Scientist: The target is an antibiotic biosynthesis monooxygenase from Brevibacterium senegalense, with this sequence: MINVVAKFVVVSGSEQTFEDTISEFRGRYMADPGCLRFDLQKHAKAEGTYVLLESYESGDALRRHGESEDYKEFSARMKELLAQKPQVDIVRPVGEQV

The starting antibody Fv, numbered sequentially along each chain, is: VH: QVQLVQSGAEVKKPGSSVKVSCKASGGSISDYLISWVRQAPGQGLEWMGWIQPRMGLENYAQKFQGRVIITADESSNTAYMELNSLKSEDTAVYYCAKPMGSSDSGSDKRADHAMDIWGQGTMVTVSS VL: DIVLTQTPLSLPVSLGDQASISCRSSQSLVSEDGEVVFHWYLQKPGQSPKLLIYKASNRASGVPDRFSGSGSGTDFTLKISRVEAEDLGVYFCSQSEFLEPTTFGAGTKLELK

The predicted pose of the binder on its target:
């Protein structure tokens, strides 16, 4: 299992459009059984800052996600909504976790 | 079909750096995982690392960690491999390559890791 | 890193011979998705490597059917039913998986006796 933590800083005033866009693409991504989690979180303190919690069953599932036409469209839309480049961390579970 | 065209041969002194370019045509560099592989004269193939520009991800072989920097420039549709602190052992042909299953019209959509498109190679000679 | 051991390192042949090249992996090459992440390349003199066989047994586009690959797990074989002059060069086995280091075998030189 591969987990991804992605941090987004949204252009002021674009927060609702960003949230709507994430929700739209979550529907498309979760149709792939290899995409186990795609959950948007709002930062508790930093205004306009979000964290996306993602899980994929394998590295190949993550690669398939990142190379999809849906991700290409998503990436293009995000460029207009984000104040900065996303910060992406790819992580693996430590030991057995359920 | 995608093609990868690399920069010309270079002669470098020990301790210097080299930056090899890999220009894509027939598709966008951001759509591909671009791998770099080198081959010393009379030797086998050695993987150095890759970049996937759209995902913002990079991966480097442990041997080259700290000496190699792989980047991409979407505006010029070009990937780059920079190798620092050159030694005579770095004399090699440097290849860029992309895996199968990258997006294109009518292609297999599976993410296969076999490298089906290779650049022509760039000879880098490190000598004093 | 996964070690790939090719045998033989040099394979002298006559044209028309059958040829067989082996590659053994230090660990299983079945990914978490159940895919076999093993491939064969040919490098002709003065040329870039060319993909021959992907996922152990699938011929790449334009590769003649005299080339066949087999194997699973740790032991893989490339066979050439009738060697032609254009088949001469160095054959490399490889394993490659996303987020993992890619490795190659040392190569097998197919050459005229």
């Amino acid at each position: 299992m591969i987990n991804v933590v992605a941090k987004f800083v949204v252009v002021s005033g674009s927060e609702q459009t960003f949230e709507d866009t994430i929700s739209e693409f979550r529907g498309r991504y979760m149709a792939d059984p290899g995409c186990l989690r795609f959950d948007l979180q709002k930062h508790a303190k930093a205004e306009g800052t979000y964290v996306l919690l993602e899980s994929y069953e394998s590295g190949d599932a993550l690669r398939r996600h990142g190379e999809s036409e849906d991700y290409k469209e998503f990436s293009a839309r995000m460029k207009e909504l984000l104040a900065q480049k996303p910060q992406v961390d790819i992580v693996r579970p430590v030991g057995e976790q359920v | 079909q995608v093609q990868l065209v690399q920069s010309g041969a270079e002669v470098k002194k020990p301790g210097s750096s080299v930056k090899v370019s890999c220009k894509a045509s027939g598709g966008s560099i951001s759509d591909y995982l671009i791998s770099w592989v080198r081959q010393a004269p009379g030797q086998g193939l050695e993987w150095m690392g890759w970049i996937q520009p759209r995902m913002g991800l990079e991966n480097y072989a442990q041997k080259f960690q700290g000496r190699v920097i792989i980047t991409a420039d979407e505006s010029s549709n070009t990937a780059y491999m920079e190798l620092n602190s050159l030694k005579s052992e770095d004399t090699a042909v440097y290849y860029c390559a992309k895996p199968m299953g990258s997006s294109d019209s009518g292609s297999d959509k599976r993410a296969d890791h076999a490298m089906d498109i290779w650049g022509q190679g760039t000879m880098v000679t490190v000598s004093s | 890193d996964i070690v790939l051991t090719q045998t033989p390192l040099s394979l002298p042949v006559s044209l028309g011979d059958q040829a067989s090249i082996s590659c053994r992996s230090s660990q299983s090459l079945v990914s978490e998705d159940g895919e076999v992440v093993f491939h064969w390349y040919l490098q002709k003199p003065g040329q870039s490597p060319k993909l021959l066989i992907y996922k152990a047994s699938n011929r790449a586009s334009g590769v003649p059917d005299r080339f066949s690959g087999s194997g699973s797990g740790t032991d893989f074989t490339l066979k050439i039913s009738r060697v032609e002059a254009e088949d001469l060069g160095v054959y490399f086995c490889s394993q490659s998986e996303f987020l993992e280091p890619t490795t190659f075998g040392a190569g097998t030189k197919l050459e005229l006796k």

How does it sit?

Colleague: Every structure and binding outcome here is a prediction, with no affinity measurement behind it. The Fv lies across a helical face of the target. Heavy Pro99, Ala111, Asp112 and His113 in CDR-H3 gather around target Arg63, joined by light Phe98 in CDR-L3. In CDR-H2, heavy Arg54 rests against target Tyr71 and Lys72, and heavy Met55 against target Leu62 and Gly66. Heavy Leu57 and light Leu99 meet target Ile90 on a strand. Salt bridges join heavy Glu74 to target Lys79 and light Glu100 to target Arg92.

Scientist: The first round is heavy R54Y + L57V. What happens?

Colleague: The pair is predicted to weaken binding greatly. Heavy Arg54 and Leu57 had supported CDR-H2 against the target's helix and strand, and the variant has no reliable placement. Losing both a flexible cation and some hydrophobic reach may be responsible, but there are no new contacts to inspect.

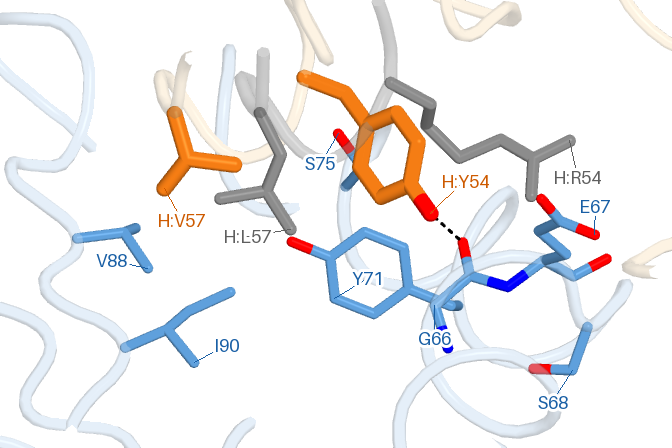
Heavy R54Y + L57V near target Tyr71 and Ile90, with old side chains gray, new ones orange and target residues blue. In every panel, a dashed line is a polar contact in that particular model; a bond that most other predictions lack is treated as absent in the text.

Scientist: Back on the starting design, what about heavy R54T + H113Q?

Colleague: Binding is predicted to weaken. Heavy Thr54 keeps target Tyr71 but no longer reaches Lys72. Heavy His113 had hydrogen-bonded to target Asp60 and Arg63, whereas glutamine only grazes Arg63, and heavy Pro99 loses that arginine too. Either change could account for the drop.

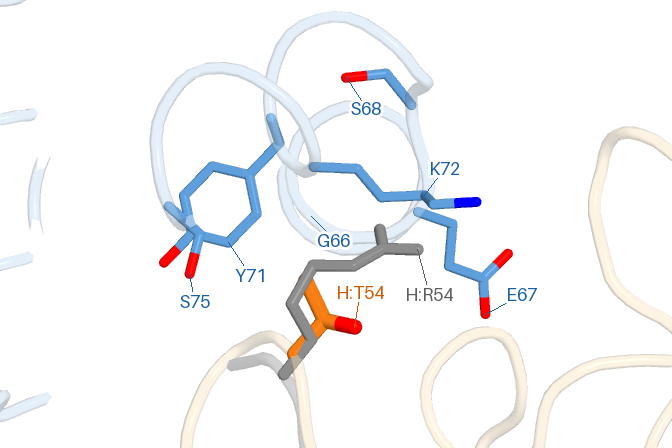
Heavy R54T beside target Tyr71 and Lys72.

Scientist: And heavy D112N + light E32Q?

Colleague: Predicted binding is essentially unchanged. Heavy position 112 bonds to target Arg63 through its backbone, which asparagine does just as aspartate did. Light Glu32 in CDR-L1 only brushed target Met1, Glu57 and Ser58, and glutamine brushes Met1. Neither charge seems important, and the starting design remains the current lead.

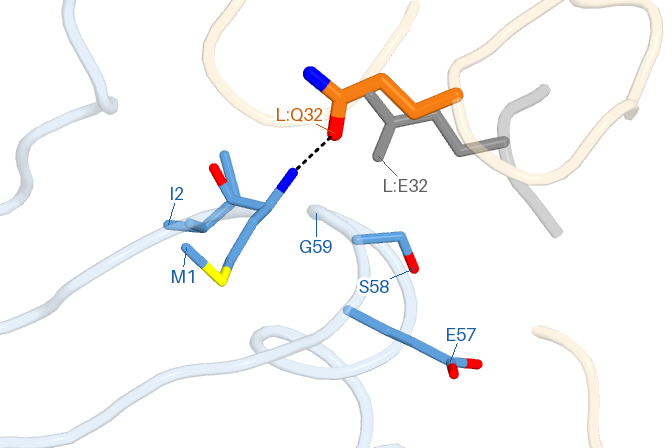
Light E32Q near target Met1, Glu57 and Ser58.

Scientist: What does heavy R54Y + D112N do?

Colleague: It is predicted to weaken binding. Heavy Asn112 keeps the backbone bond, but heavy Tyr54 merely skims target Gly66, Glu67 and Tyr71, where arginine lay against Tyr71 and Lys72. Heavy Met55 picks up Tyr71. Since D112N appeared harmless last round, the tyrosine is the likelier cause.

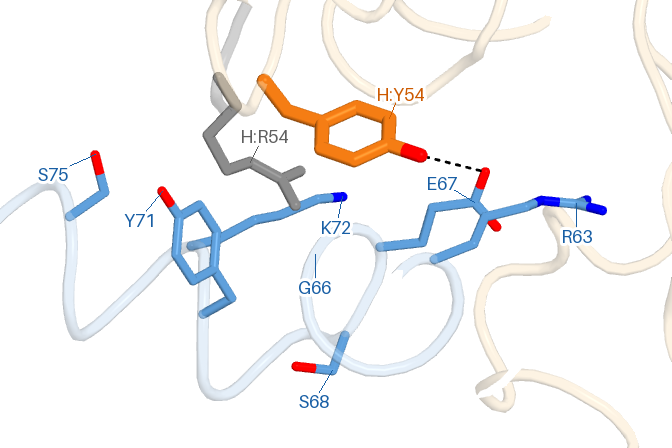
Heavy R54Y among target Gly66, Glu67, Tyr71 and Lys72.

Scientist: How about heavy R54P + A111E?

Colleague: Weaker binding is predicted. Heavy Pro54 retains only target Tyr71. Heavy Ala111 had nestled against target Arg63, and glutamate finds no lasting partner despite its complementary charge. Heavy Gln52 gains a bond to the target's Gly66 backbone and heavy Met55 adds target His65 and Tyr71, apparently without compensating.

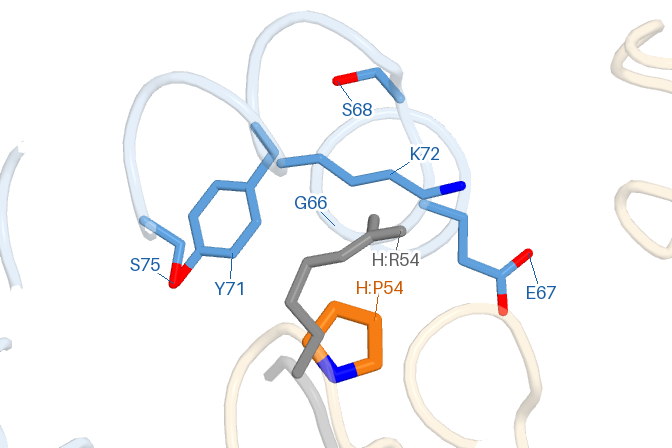
Heavy R54P beside target Tyr71 and Lys72.

Scientist: On the light chain, what comes of E32I + E100I?

Colleague: They are predicted to weaken binding sharply, leaving no trustworthy model of the complex. Light Glu32 was peripheral, but light Glu100 paired with target Arg92, which isoleucine cannot do. I suspect that salt bridge, though the two changes aren't separated.

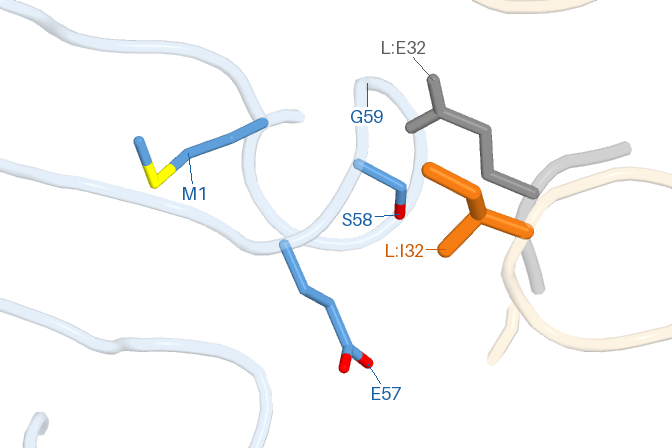
Light E32I near target Met1, Glu57 and Ser58.

Scientist: Next is heavy L57I + P99D.

Colleague: This pair is predicted to strengthen binding and becomes the current lead. Heavy Leu57 met target Ile90, while isoleucine covers Val88 as well, suiting that hydrophobic strand. Heavy Asp99 replaces proline's nonpolar contact with a salt bridge to target Arg63. Either could help, and both carry forward.

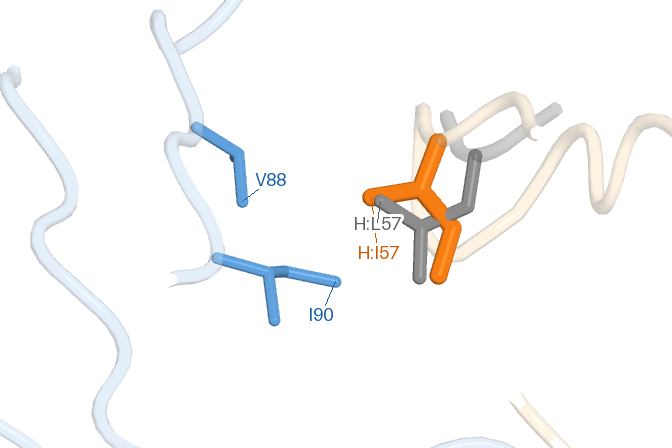
Heavy L57I against target Val88 and Ile90.

Scientist: From that lead, what about heavy D99L + D112N?

Colleague: The prediction shows little difference, so the lead stays. Heavy Leu99 gives up the salt bridge and scarcely reaches target Arg63, while heavy Asn112 preserves the backbone bond. The bridge therefore looks dispensable, hinting that heavy Ile57 mattered in the previous gain.

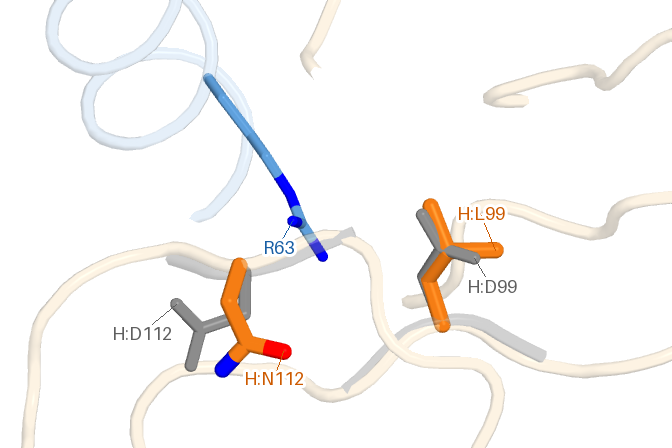
Heavy D99L + D112N around target Arg63.

Scientist: And heavy K109L + D112N?

Colleague: That combination is predicted to weaken binding. Heavy Asn112 again holds target Arg63, and neither lysine nor leucine at heavy 109 makes a persistent contact, so the contacts don't explain it. Given the earlier tolerance of D112N, the lysine might matter to the shape or charge of CDR-H3.

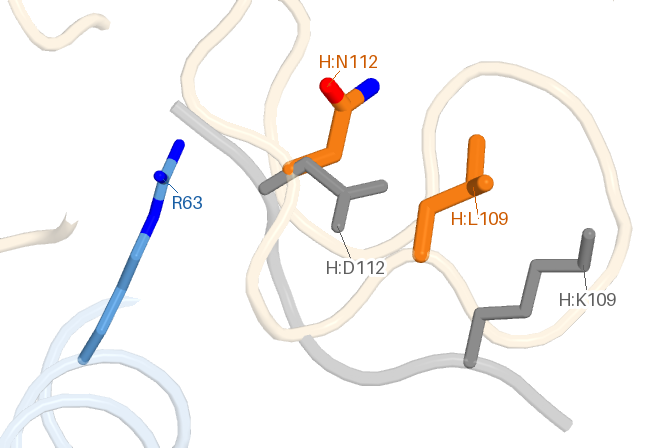
Heavy K109L + D112N with target Arg63.

Scientist: What happens with heavy M55F + light F98D?

Colleague: A large loss of binding is predicted, with no dependable docked arrangement. Heavy Met55 lay on target Leu62 and Gly66, and light Phe98 on target Gly59, Leu62 and Arg63. A rigid ring replacing flexible methionine and a charge replacing an aromatic could each disturb the cover over Leu62.

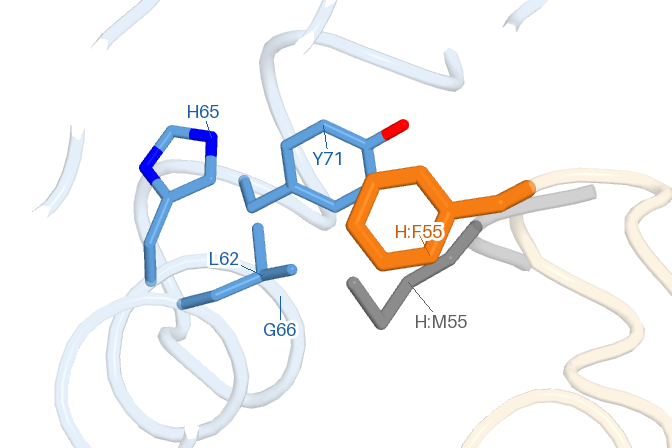
Heavy M55F near target Leu62, His65 and Gly66.

Scientist: Then heavy Q52F + G56Y?

Colleague: Binding is predicted to strengthen, making this the current lead. Neither original residue had a stable hold on the target. Now heavy Phe52 leans on target Glu67, heavy Tyr56 lies against the target loop at Lys85 and Pro86, and heavy Arg54 gains a hydrogen bond to the target's Gly66 backbone. The rings plausibly fill unused space, though I can't divide the credit.

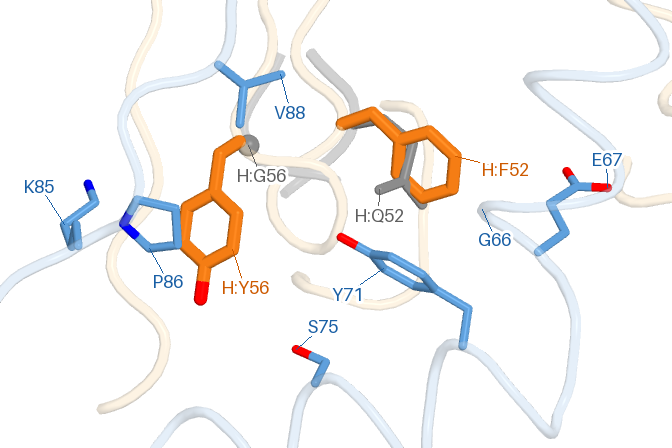
Heavy Q52F + G56Y near target Glu67, Lys85 and Pro86.

Scientist: With those carried forward, what does heavy L33F + light D33E do?

Colleague: It leaves predicted binding about level. Heavy Leu33 in CDR-H1 grazed target Arg63, and phenylalanine settles against Glu67. Light Glu33 trades aspartate's hydrogen bond to target Ser58 for a salt bridge with Arg64 and a backbone bond to Asp60, whose like charge stays close. Heavy Met55 also loses target Leu62. Gains and losses may cancel, and neither change is kept.

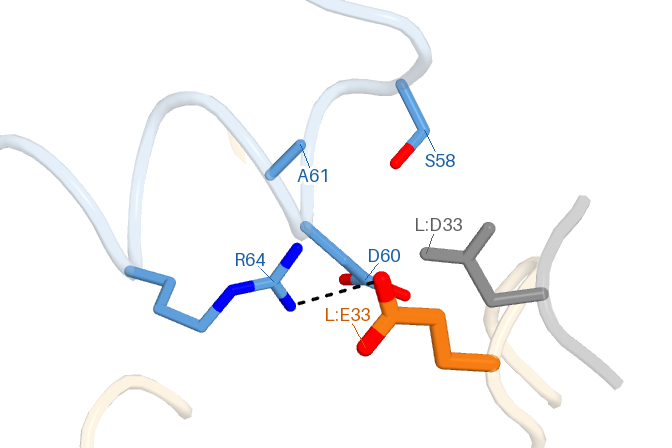
Light D33E near target Ser58, Asp60 and Arg64.

Scientist: How does heavy H113Y + light F98D fare?

Colleague: It is predicted to weaken binding. Heavy His113 lay against target Arg63 and hydrogen-bonded to it, but tyrosine hardly engages it. Light Asp98 bonds to the backbone of target Gly59 and Asp60, yet gives up phenylalanine's contacts with Leu62 and Arg63. Both changes loosen the grip on Arg63, a plausible cause.

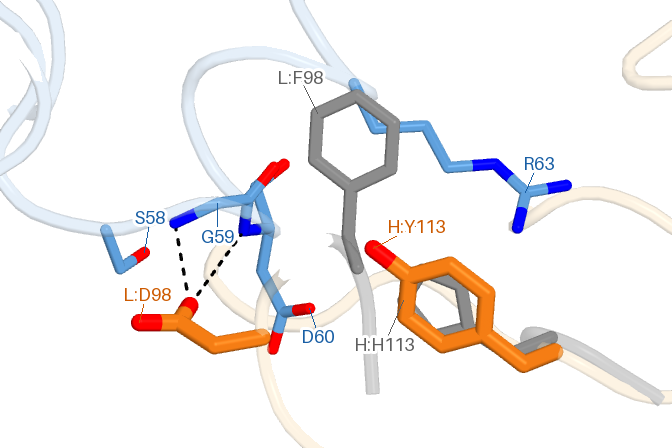
Heavy H113Y + light F98D near target Gly59, Asp60 and Arg63, with the old binder overlaid on the new pose.

Scientist: What about heavy R54K + Y56W?

Colleague: No appreciable shift in binding is predicted, and the lead holds. Like arginine, heavy Lys54 hydrogen-bonds to target Gly66 and Tyr71, and it exchanges the Lys72 contact for a bond to Ser75. Heavy Trp56 keeps target Pro86 and swaps Lys85 for Ser75 and Met78, while heavy Phe52 loses target Glu67. A long cation and a large aromatic seem to be acceptable substitutes.

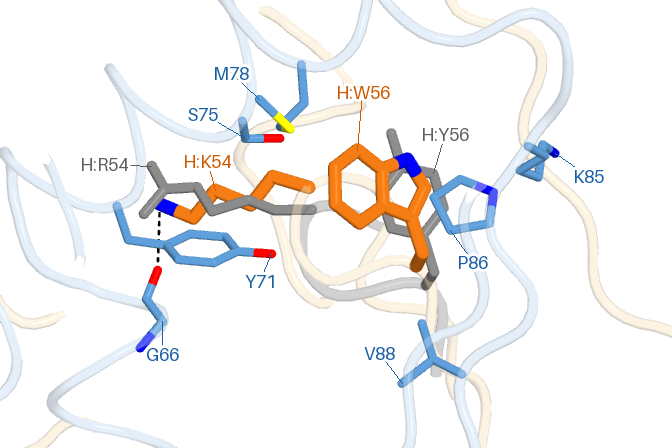
Heavy R54K + Y56W near target Gly66, Tyr71, Met78 and Pro86.

Scientist: And heavy Y56V + light F98D?

Colleague: Those are predicted to weaken binding substantially. Heavy Val56 still meets target Lys85 and Pro86 and adds Val88. Light Asp98, however, loses target Leu62 and Arg63 and sits near the like charge of Asp60, despite bonding to its backbone. Heavy His113 also releases target Arg63. Every round containing F98D has fared worse, which implicates it, although it never appears alone.

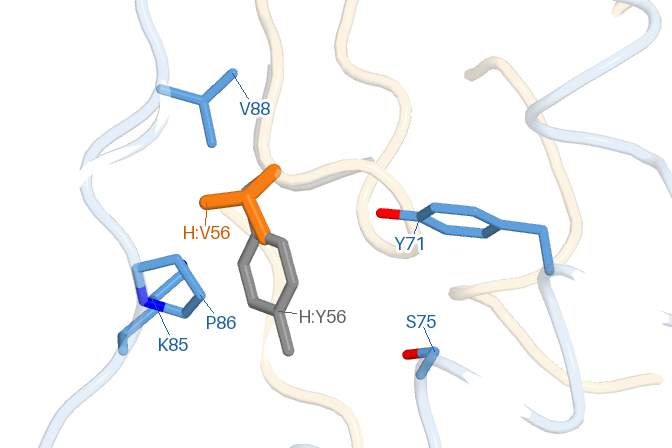
Heavy Y56V beside target Lys85, Pro86 and Val88.

Scientist: What follows from heavy R54Q + M55T?

Colleague: Predicted binding weakens. Heavy Gln54 keeps the bond to target Gly66 and the contacts with Tyr71 and Lys72, but lacks arginine's charge and its backbone bond to Tyr71. Heavy Thr55 touches target Gly66 and Tyr71 while losing methionine's reach to Leu62, and heavy Ile57 slips off target Val88. Reduced hydrophobic cover may contribute.

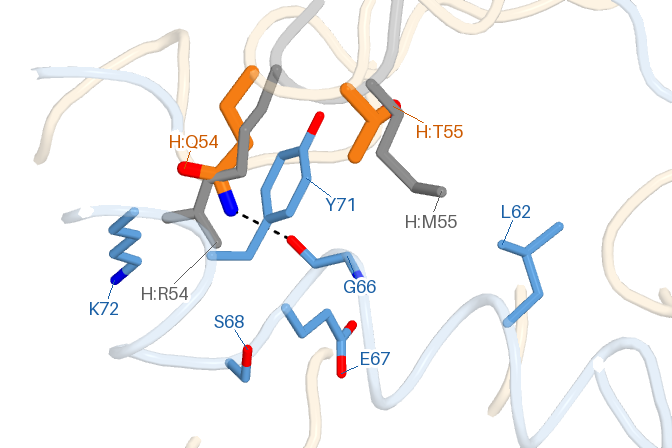
Heavy R54Q + M55T near target Leu62, Gly66 and Tyr71.

Scientist: Which design is best overall?

Colleague: The one carrying heavy Q52F + G56Y + L57I + P99D, with the light chain unchanged. It is predicted to bind far more strongly than the start, with moderate confidence in the modelled interface. Its sequence is: VH: QVQLVQSGAEVKKPGSSVKVSCKASGGSISDYLISWVRQAPGQGLEWMGWIFPRMYIENYAQKFQGRVIITADESSNTAYMELNSLKSEDTAVYYCAKDMGSSDSGSDKRADHAMDIWGQGTMVTVSS VL: DIVLTQTPLSLPVSLGDQASISCRSSQSLVSEDGEVVFHWYLQKPGQSPKLLIYKASNRASGVPDRFSGSGSGTDFTLKISRVEAEDLGVYFCSQSEFLEPTTFGAGTKLELK

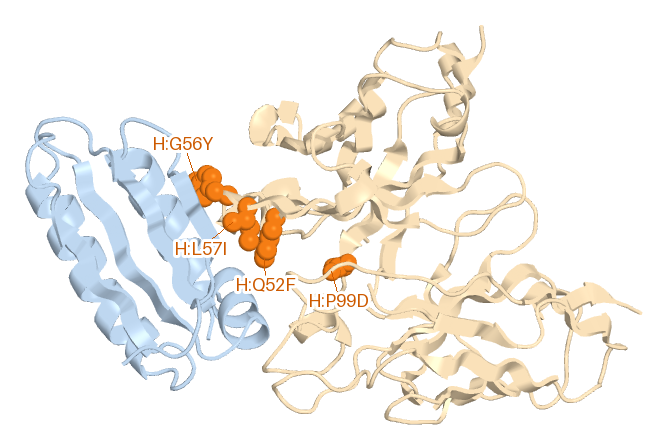
The final complex, with the target pale blue, the binder pale orange and side chains that differ from the start as orange spheres.

Scientist: So what does this target want from a binder?

Colleague: The predictions favor close cover over target Leu62 and Arg63, supplied by aromatic light Phe98, flexible heavy Met55, small heavy Ala111 and hydrogen-bonding heavy His113. Heavy Asp99 complements that arginine, though leucine appears tolerated.

In CDR-H2, they favor a long, positive side chain at heavy 54, aromatics at heavy 52 and 56 toward target Glu67 and Pro86, and isoleucine at heavy 57 against target Val88 and Ile90. The best design also keeps hydrophobic light Leu99 against target Ile2 and Ile90, and acidic heavy Asp31, heavy Glu74 and light Glu100 opposite target Lys72, Lys79 and Arg92, respectively.

The predictions argue against aspartate at light 98, uncharged replacements at heavy 54, and giving up light Glu100 or heavy Met55, Lys109 or His113. Because every change comes with a partner, these preferences for individual positions remain inferences.